Client: How does a binder grip a surface that mixes charged loops, an exposed proline and aromatic strands? The target is a transmembrane protein from Rhodanobacteraceae.

Target sequence: MLVLGSGYIAAFVFFRTHSEDFVARQIDARALDYACANRLSPPAELRFASGSADLALLGTGWNQADTDGLWSRDADASLMLCAPAGRDLLLDLRLHSFVARRHPAVDVTLLANGTMLGQWRTRVGQNRIDEQVRIPATLIGDGRIKLTFRVDTPASPRVMRTGPDMRRLGIFVSQLKILPAPER

Starting nanobody: EVQLVESGGGLVRAGGSLRLSCAASLRTLKSKNYIVGWFRQDPGKEREFVAAIYWNNGKTSYPDSVKGRFTISKDNARNAVYLQMNNLKPEDTAVYYCAVGLNWRSYAGEFQYWGQGTQVTVSS

Folding the sequences together gives this model.
């Protein structure tokens, strides 16, 4: 949000690069602020259809929400959570990837605060991820959790010749369930 | 539940035109949030996207290979979709299929209902 008056043109090229990084950090920070103002009380269910309040938890890397949920757009797409400290959490994942004959396999990685929680290779005919993953209390720390959905090659149905959709698509998310983990 | 019947295929010389029709039983659909598309399959090749029209707003989409030559249109009263093909080339030779996709954005271009196809042959 830096505004440069008379100096703006002189620093244009340099500032443009750094302002993109700054904007990305601000988007994630605002989502985290919202998350912690609305701290989870597991068990909880988040929904990401158009119009849902939980869309405010989304950081960078997403397409605009569709009726039933949304597609990631970039290699990394972030979701901010704020949860009670001191206990492991379970995430129930129900995702699917975009695959096609010209784009037959996609690797999906889930990270929490930079640590990999799981990785799945999806393929034509087997592109769903219906898995439960644990977030250890040590990764949760004070309750602030950045989930990152990493997709190695988001792709466009239009470019893959499967349909008219020009958006880059990685994984589709409609809901996410967060459960307290049973003790050890 | 949705039935699709293509017609209008045939043999034509390069540079010529054809108009394909797709009669569709769209009344059985509760939502008008669907897309109708044309696809083609060349001999020995994969099926590929050719044209699409969104039923609710009439927006159209074409790949570069046919843009400017092909036009998709709809007739709401007859529940029909048309593909006008101009300046046809031998590489347009294929079986052309009509298809309907429900909630396509959530499923990334999946089409659930397909016709049986109509042959288009473009001779040199």
């Amino acid at each position: 949000m830096l505004v440069l008056g008379s100096g703006y043109i002189a620093a244009f090229v340099f500032f443009r690069t750094h302002s993109e990084d700054f904007v990305a950090r601000q988007i994630d920070a605002r989502a985290l602020d919202y998350a912690c103002a609305n701290r989870l009380s597991p068990p909880a269910e988040l929904r990401f259809a158009s119009g849902s309040a939980d869309l405010a938890l989304l950081g960078t890397g997403w397409n605009q929400a569709d009726t039933d949920g949304l597609w990631s757009r970039d290699a990394d797409a972030s979701l901010m959570l704020c949860a009670p400290a001191g206990r492991d959490l379970l995430l129930d994942l129900r995702l699917h990837s975009f695959v096609a004959r010209r784009h037959p396999a996609v690797d999906v990685t889930l990270l929490a605060n930079g640590t990999m929680l799981g990785q799945w290779r999806t393929r034509v005919g087997q592109n769903r991820i219906d898995e439960q993953v644990r977030i250890p209390a040590t990764l949760i720390g004070d309750g602030r959790i950045k989930l990152t959905f990493r997709v190695d090659t988001p792709a466009s149905p239009r470019v893959m010749r499967t349909g008219p959709d020009m958006r880059r698509l990685g994984i589709f998310v409609s809901q996410l369930k967060i459960l307290p983990a049973p003790e050890r | 539940e949705v039935q699709l019947v293509e017609s209008g295929g045939g043999l034509v010389r390069a540079g010529g035109s054809l108009r394909l029709s797709c009669a569709a039983s769209l009344r059985t659909l509760k939502s008008k949030n669907y897309i109708v598309g044309w696809f083609r399959q060349d001999p020995g090749k994969e099926r590929e996207f050719v044209a699409a029209i969104y039923w609710n707003n009439g927006k159209t989409s074409y790949p570069d290979s046919v843009k400017g030559r092909f036009t998709i249109s709809k007739d709401n009263a007859r529940n029909a979709v048309y593909l006008q093909m101009n300046n046809l080339k031998p590489e347009d030779t294929a079986v052309y299929y009509c298809a309907v996709g429900l909630n396509w954005r959530s499923y990334a271009g999946e089409f659930q209902y397909w016709g049986q196809g109509t042959q288009v042959t473009v001779s040199s």

Consultant: It must cover nonpolar surface while finding partners for the polar groups it buries. All structures and binding effects discussed here are computed, not measured.

Client: What comes of changing the binder's alanine 52 to glutamine and phenylalanine 111 to tyrosine?

Consultant: That design underperforms badly in silico, with no reliable pose. Both original residues lie by target Pro164, where larger, more polar groups may fit poorly. The starting nanobody remains our baseline, the design to beat.

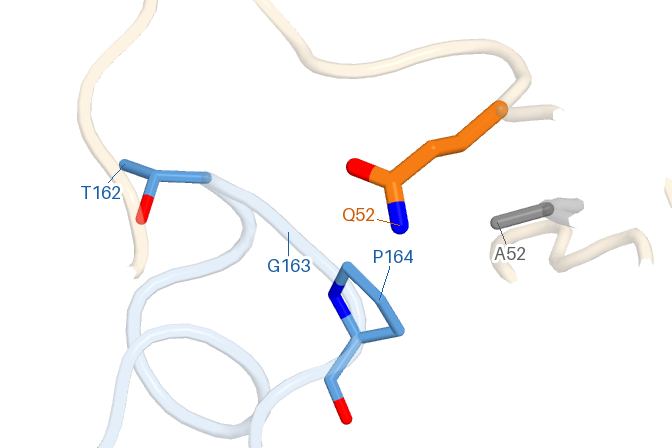
Alanine 52 to glutamine near target Thr162 and Pro164, with the old side chain gray, the new orange and the target blue. These views use one predicted model apiece and draw its polar contacts as dashes; the discussion ignores those that don't recur across predictions.

Client: And glycine 101 to glutamine with tryptophan 104 to histidine?

Consultant: The pair far outperforms in silico and becomes the baseline. Position 104 leaves target Asp165, binder Phe111 replaces Ile35 against target Pro164, and binder Ser106 loses its hydrogen bond to target His96. Neither new residue makes steady contact, so the gain is hard to explain.

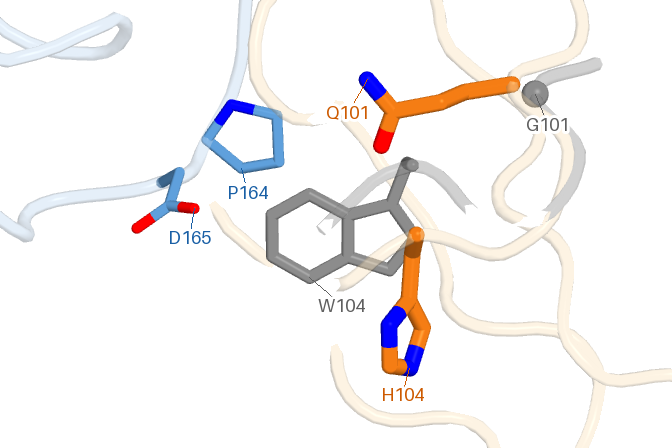
Tryptophan 104 to histidine and glycine 101 to glutamine, with target Pro164 and Asp165.

Client: Isoleucine 35 to serine, serine 106 to asparagine and phenylalanine 111 to threonine?

Consultant: These underperform heavily in silico, leaving the binder's placement uncertain. Ser106 contacts target Asp68 and Phe172 in the baseline, while the other changes remove hydrophobic bulk near target Pro164. Any could be responsible.

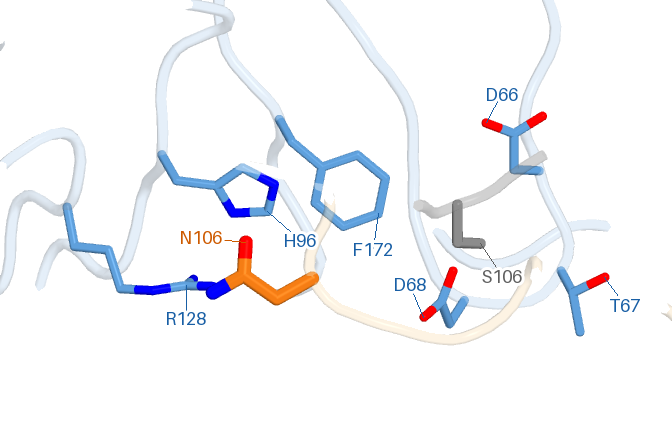
Serine 106 to asparagine, overlaid on the baseline pose near target Asp68 and Phe172.

Client: What about arginine 105 to asparagine with phenylalanine 111 to valine?

Consultant: In silico it underperforms severely, without a dependable pose. It gives up both the salt bridge to target Asp66 and the ring resting on target Pro164.

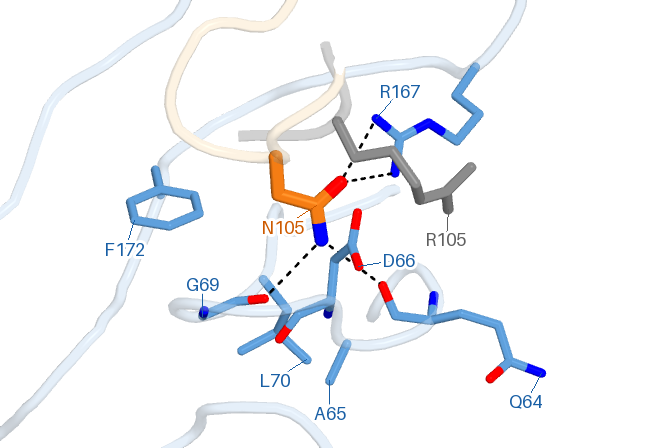
Arginine 105 to asparagine near target Asp66 and Arg167.

Client: Alanine 108 to glycine?

Consultant: That underperforms in silico. Alanine sits against target Asp165, whereas glycine only grazes a nonpolar patch including target Trp71 and Phe98. The methyl group probably fills space or steadies the CDR3 loop.

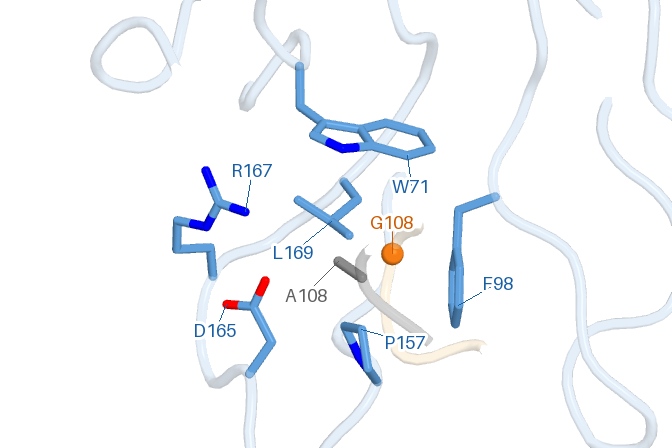
Alanine 108 to glycine among target Trp71, Phe98 and Asp165.

Client: Isoleucine 35 to lysine, arginine 105 to leucine and glycine 109 to proline?

Consultant: The combination underperforms sharply in silico, and no trustworthy pose emerges. It adds charge near target Pro164, removes the partner of target Asp66 and stiffens the loop beside target Thr162; these effects cannot be separated.

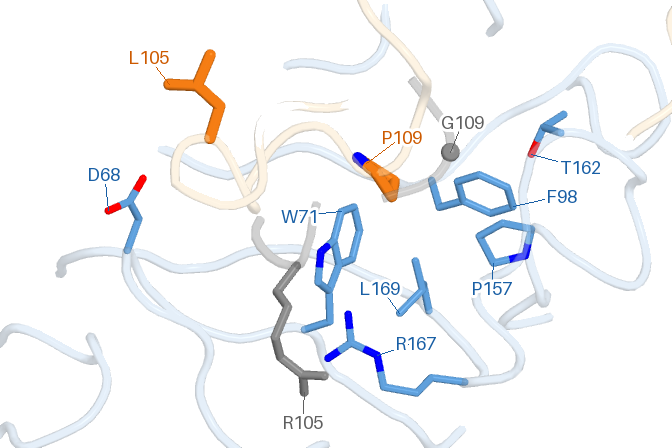
Glycine 109 to proline and arginine 105 to leucine, with target Trp71, Thr162 and Arg167.

Client: Arginine 105 to glycine?

Consultant: This outperforms the baseline in silico and is carried forward. Arginine pairs with target Asp66 but also sits near the positive target Arg167. Glycine instead makes backbone hydrogen bonds to target Asp68 and Trp71. Binder Ser106 gains backbone bonds to target Asp68 and His96, and Ala108 shifts onto target Trp71. Shedding the side chain plausibly eases repulsion and lets the backbone settle closer.

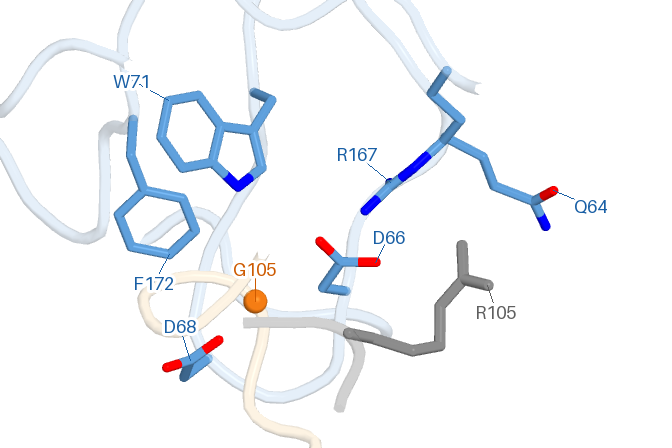
Arginine 105 to glycine near target Asp66, Asp68, Trp71 and Arg167.

Client: Glutamate 110 to glutamine?

Consultant: It roughly ties in silico, so the baseline stands. Neither residue touches the target steadily, suggesting this charge matters little.

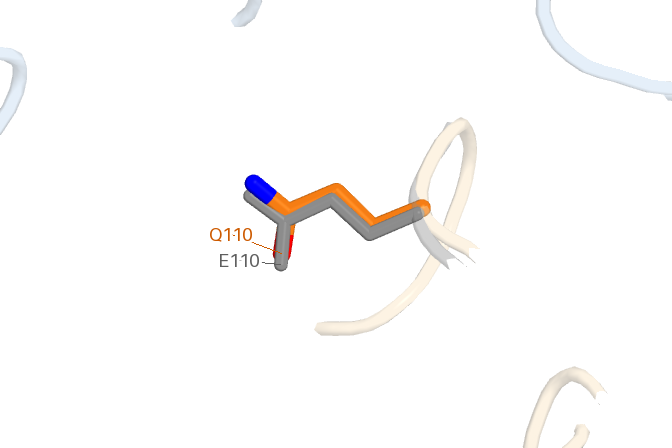
Glutamate 110 to glutamine, with no target residue close enough to draw.

Client: Histidine 104 to tryptophan, serine 106 to lysine and glutamate 110 to glutamine?

Consultant: Together they outperform in silico, and all three enter the baseline. Trp104 rests on target Asp68, which histidine only brushes. Lys106 lacks serine's side-chain hydrogen bond but keeps the backbone bonds and the contact with target Phe172. Gln110 skims target His96 and Asn127. Since that change is neutral alone, the benefit may come from 104 or 106.

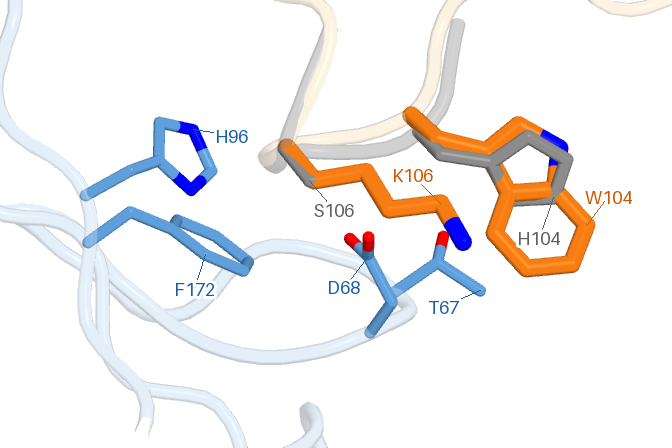
Serine 106 to lysine and histidine 104 to tryptophan, with target Asp68, His96 and Phe172.

Client: How about glycine 105 to proline with phenylalanine 111 to leucine?

Consultant: It underperforms by a wide margin in silico and cannot be placed confidently. Proline lacks an amide hydrogen, which may disrupt the backbone bonding to target Asp68 and Trp71, and leucine offers target Pro164 no aromatic face.

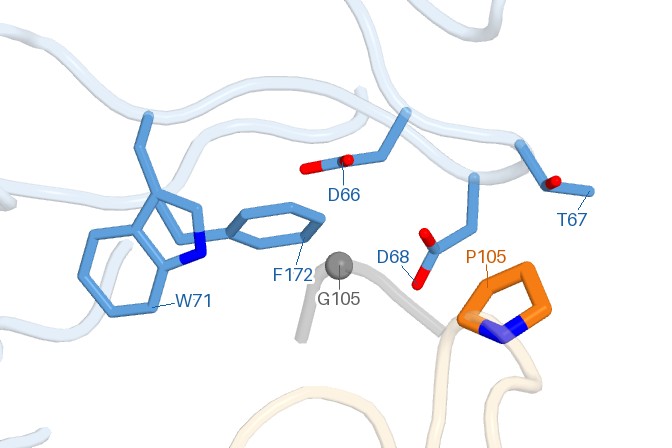
Glycine 105 to proline, overlaid on the baseline pose near target Asp68 and Trp71.

Client: Isoleucine 35 to valine and glycine 105 to tyrosine?

Consultant: This design greatly underperforms in silico. The shorter valine scarcely reaches target Pro164. Tyr105 leans on target Asp66, while binder residues 104 to 106 lose their packing and backbone bonds to target Asp68. A new salt bridge from Lys106 to that aspartate apparently cannot compensate.

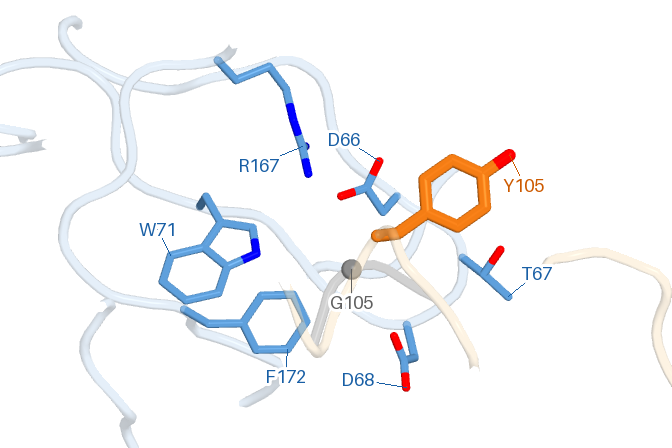
Glycine 105 to tyrosine near target Asp66, Asp68 and Arg167.

Client: Serine 61 to valine and glycine 109 to lysine?

Consultant: They underperform steeply in silico, with the pose unresolved. Valine lacks the hydroxyl that bonds to target Arg158, and lysine may crowd the spot where glycine's backbone bonds to target Thr162.

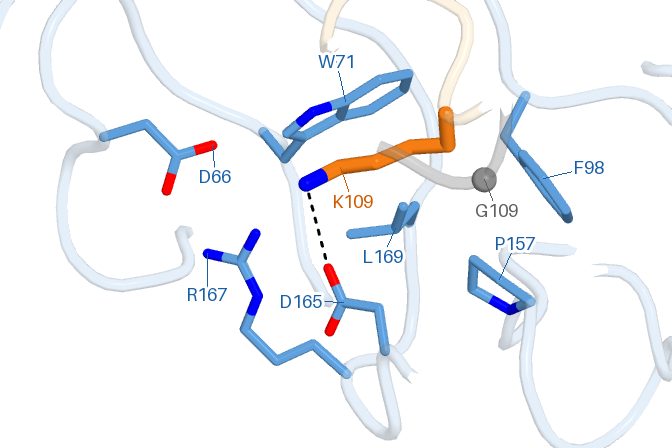
Glycine 109 to lysine among target Trp71, Phe98 and Pro157.

Client: Tyrosine 54 to phenylalanine, glycine 105 to serine and lysine 106 to serine?

Consultant: In silico, the set underperforms badly. Phe54 still covers target Pro164, and Ser106 still meets target His96 and Phe172. Ser105 lies against target Asp66, however, and both backbone bonds to target Asp68 disappear. Even a small side chain at 105 may be too much.

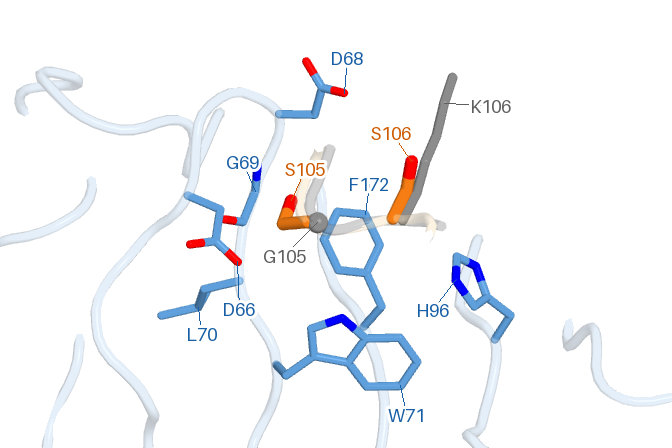
Glycine 105 to serine and lysine 106 to serine, with target Asp66, Asp68 and His96.

Client: Glycine 105 to aspartate with phenylalanine 111 to valine?

Consultant: That underperforms severely in silico. Asp105 gains hydrogen bonds to target Thr67 but puts negative charge beside target Asp66, and the loop releases target Asp68. Val111 also loses contact with target Pro164.

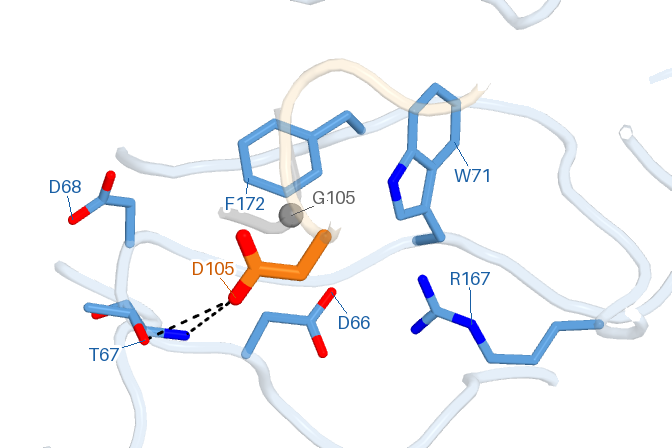
Glycine 105 to aspartate near target Asp66, Thr67 and Asp68.

Client: Tryptophan 104 to phenylalanine, glycine 105 to leucine and lysine 106 to tyrosine?

Consultant: These underperform heavily in silico. Tyr106 adds packing against target His96, but Phe104 has no steady contact, and Leu105 trades backbone bonds for contact with target Asp66 and Thr67. Binder Phe111 also slips off target Pro164, suggesting a displaced loop.

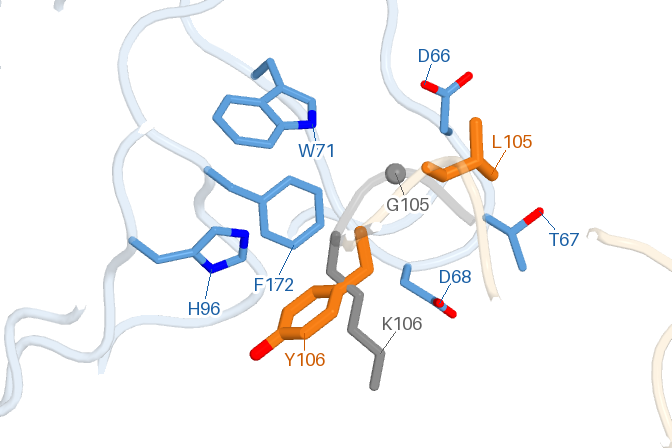
Lysine 106 to tyrosine and glycine 105 to leucine, with target Asp66, Thr67 and His96.

Client: Which design leads overall?

Consultant: The one carrying glycine 101 to glutamine, arginine 105 to glycine, serine 106 to lysine and glutamate 110 to glutamine, with Trp104 restored. It far outperforms the start in silico, and its interface is confidently predicted.

Its sequence: EVQLVESGGGLVRAGGSLRLSCAASLRTLKSKNYIVGWFRQDPGKEREFVAAIYWNNGKTSYPDSVKGRFTISKDNARNAVYLQMNNLKPEDTAVYYCAVQLNWGKYAGQFQYWGQGTQVTVSS

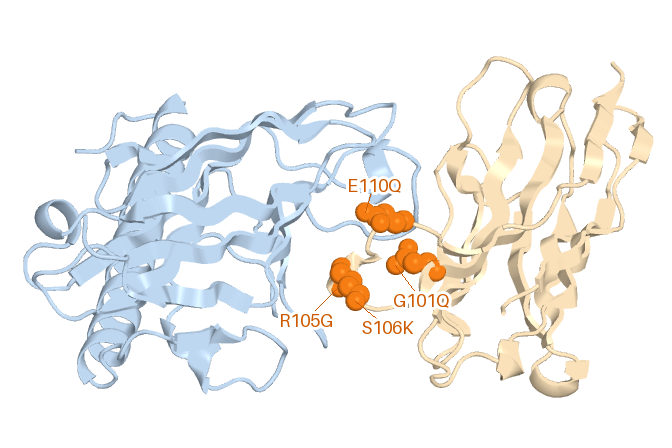
The final complex, with the target pale blue, the binder pale orange and side chains differing from the start as orange spheres.

Client: So what does this target want from a binder?

Consultant: The predictions favor hydrophobic cover for target Pro164, supplied by binder Ile35, Phe49, Ala52, Tyr54 and Phe111. Binder Ser61 offers a hydroxyl to target Arg158, and binder Glu46 and Glu48 pair with target arginines, although no design tests those acids.

In CDR3, they favor backbone hydrogen bonds to target Asp68, Trp71, His96 and Thr162. That goes with glycines at 105 and 109, alanine at 108, and tryptophan at 104 alongside lysine at 106; only the choices at 105 and 108 are isolated by single changes. They disfavor a side chain at 105, losing the methyl at 108, and combinations that shrink the cover on target Pro164 or make it more polar.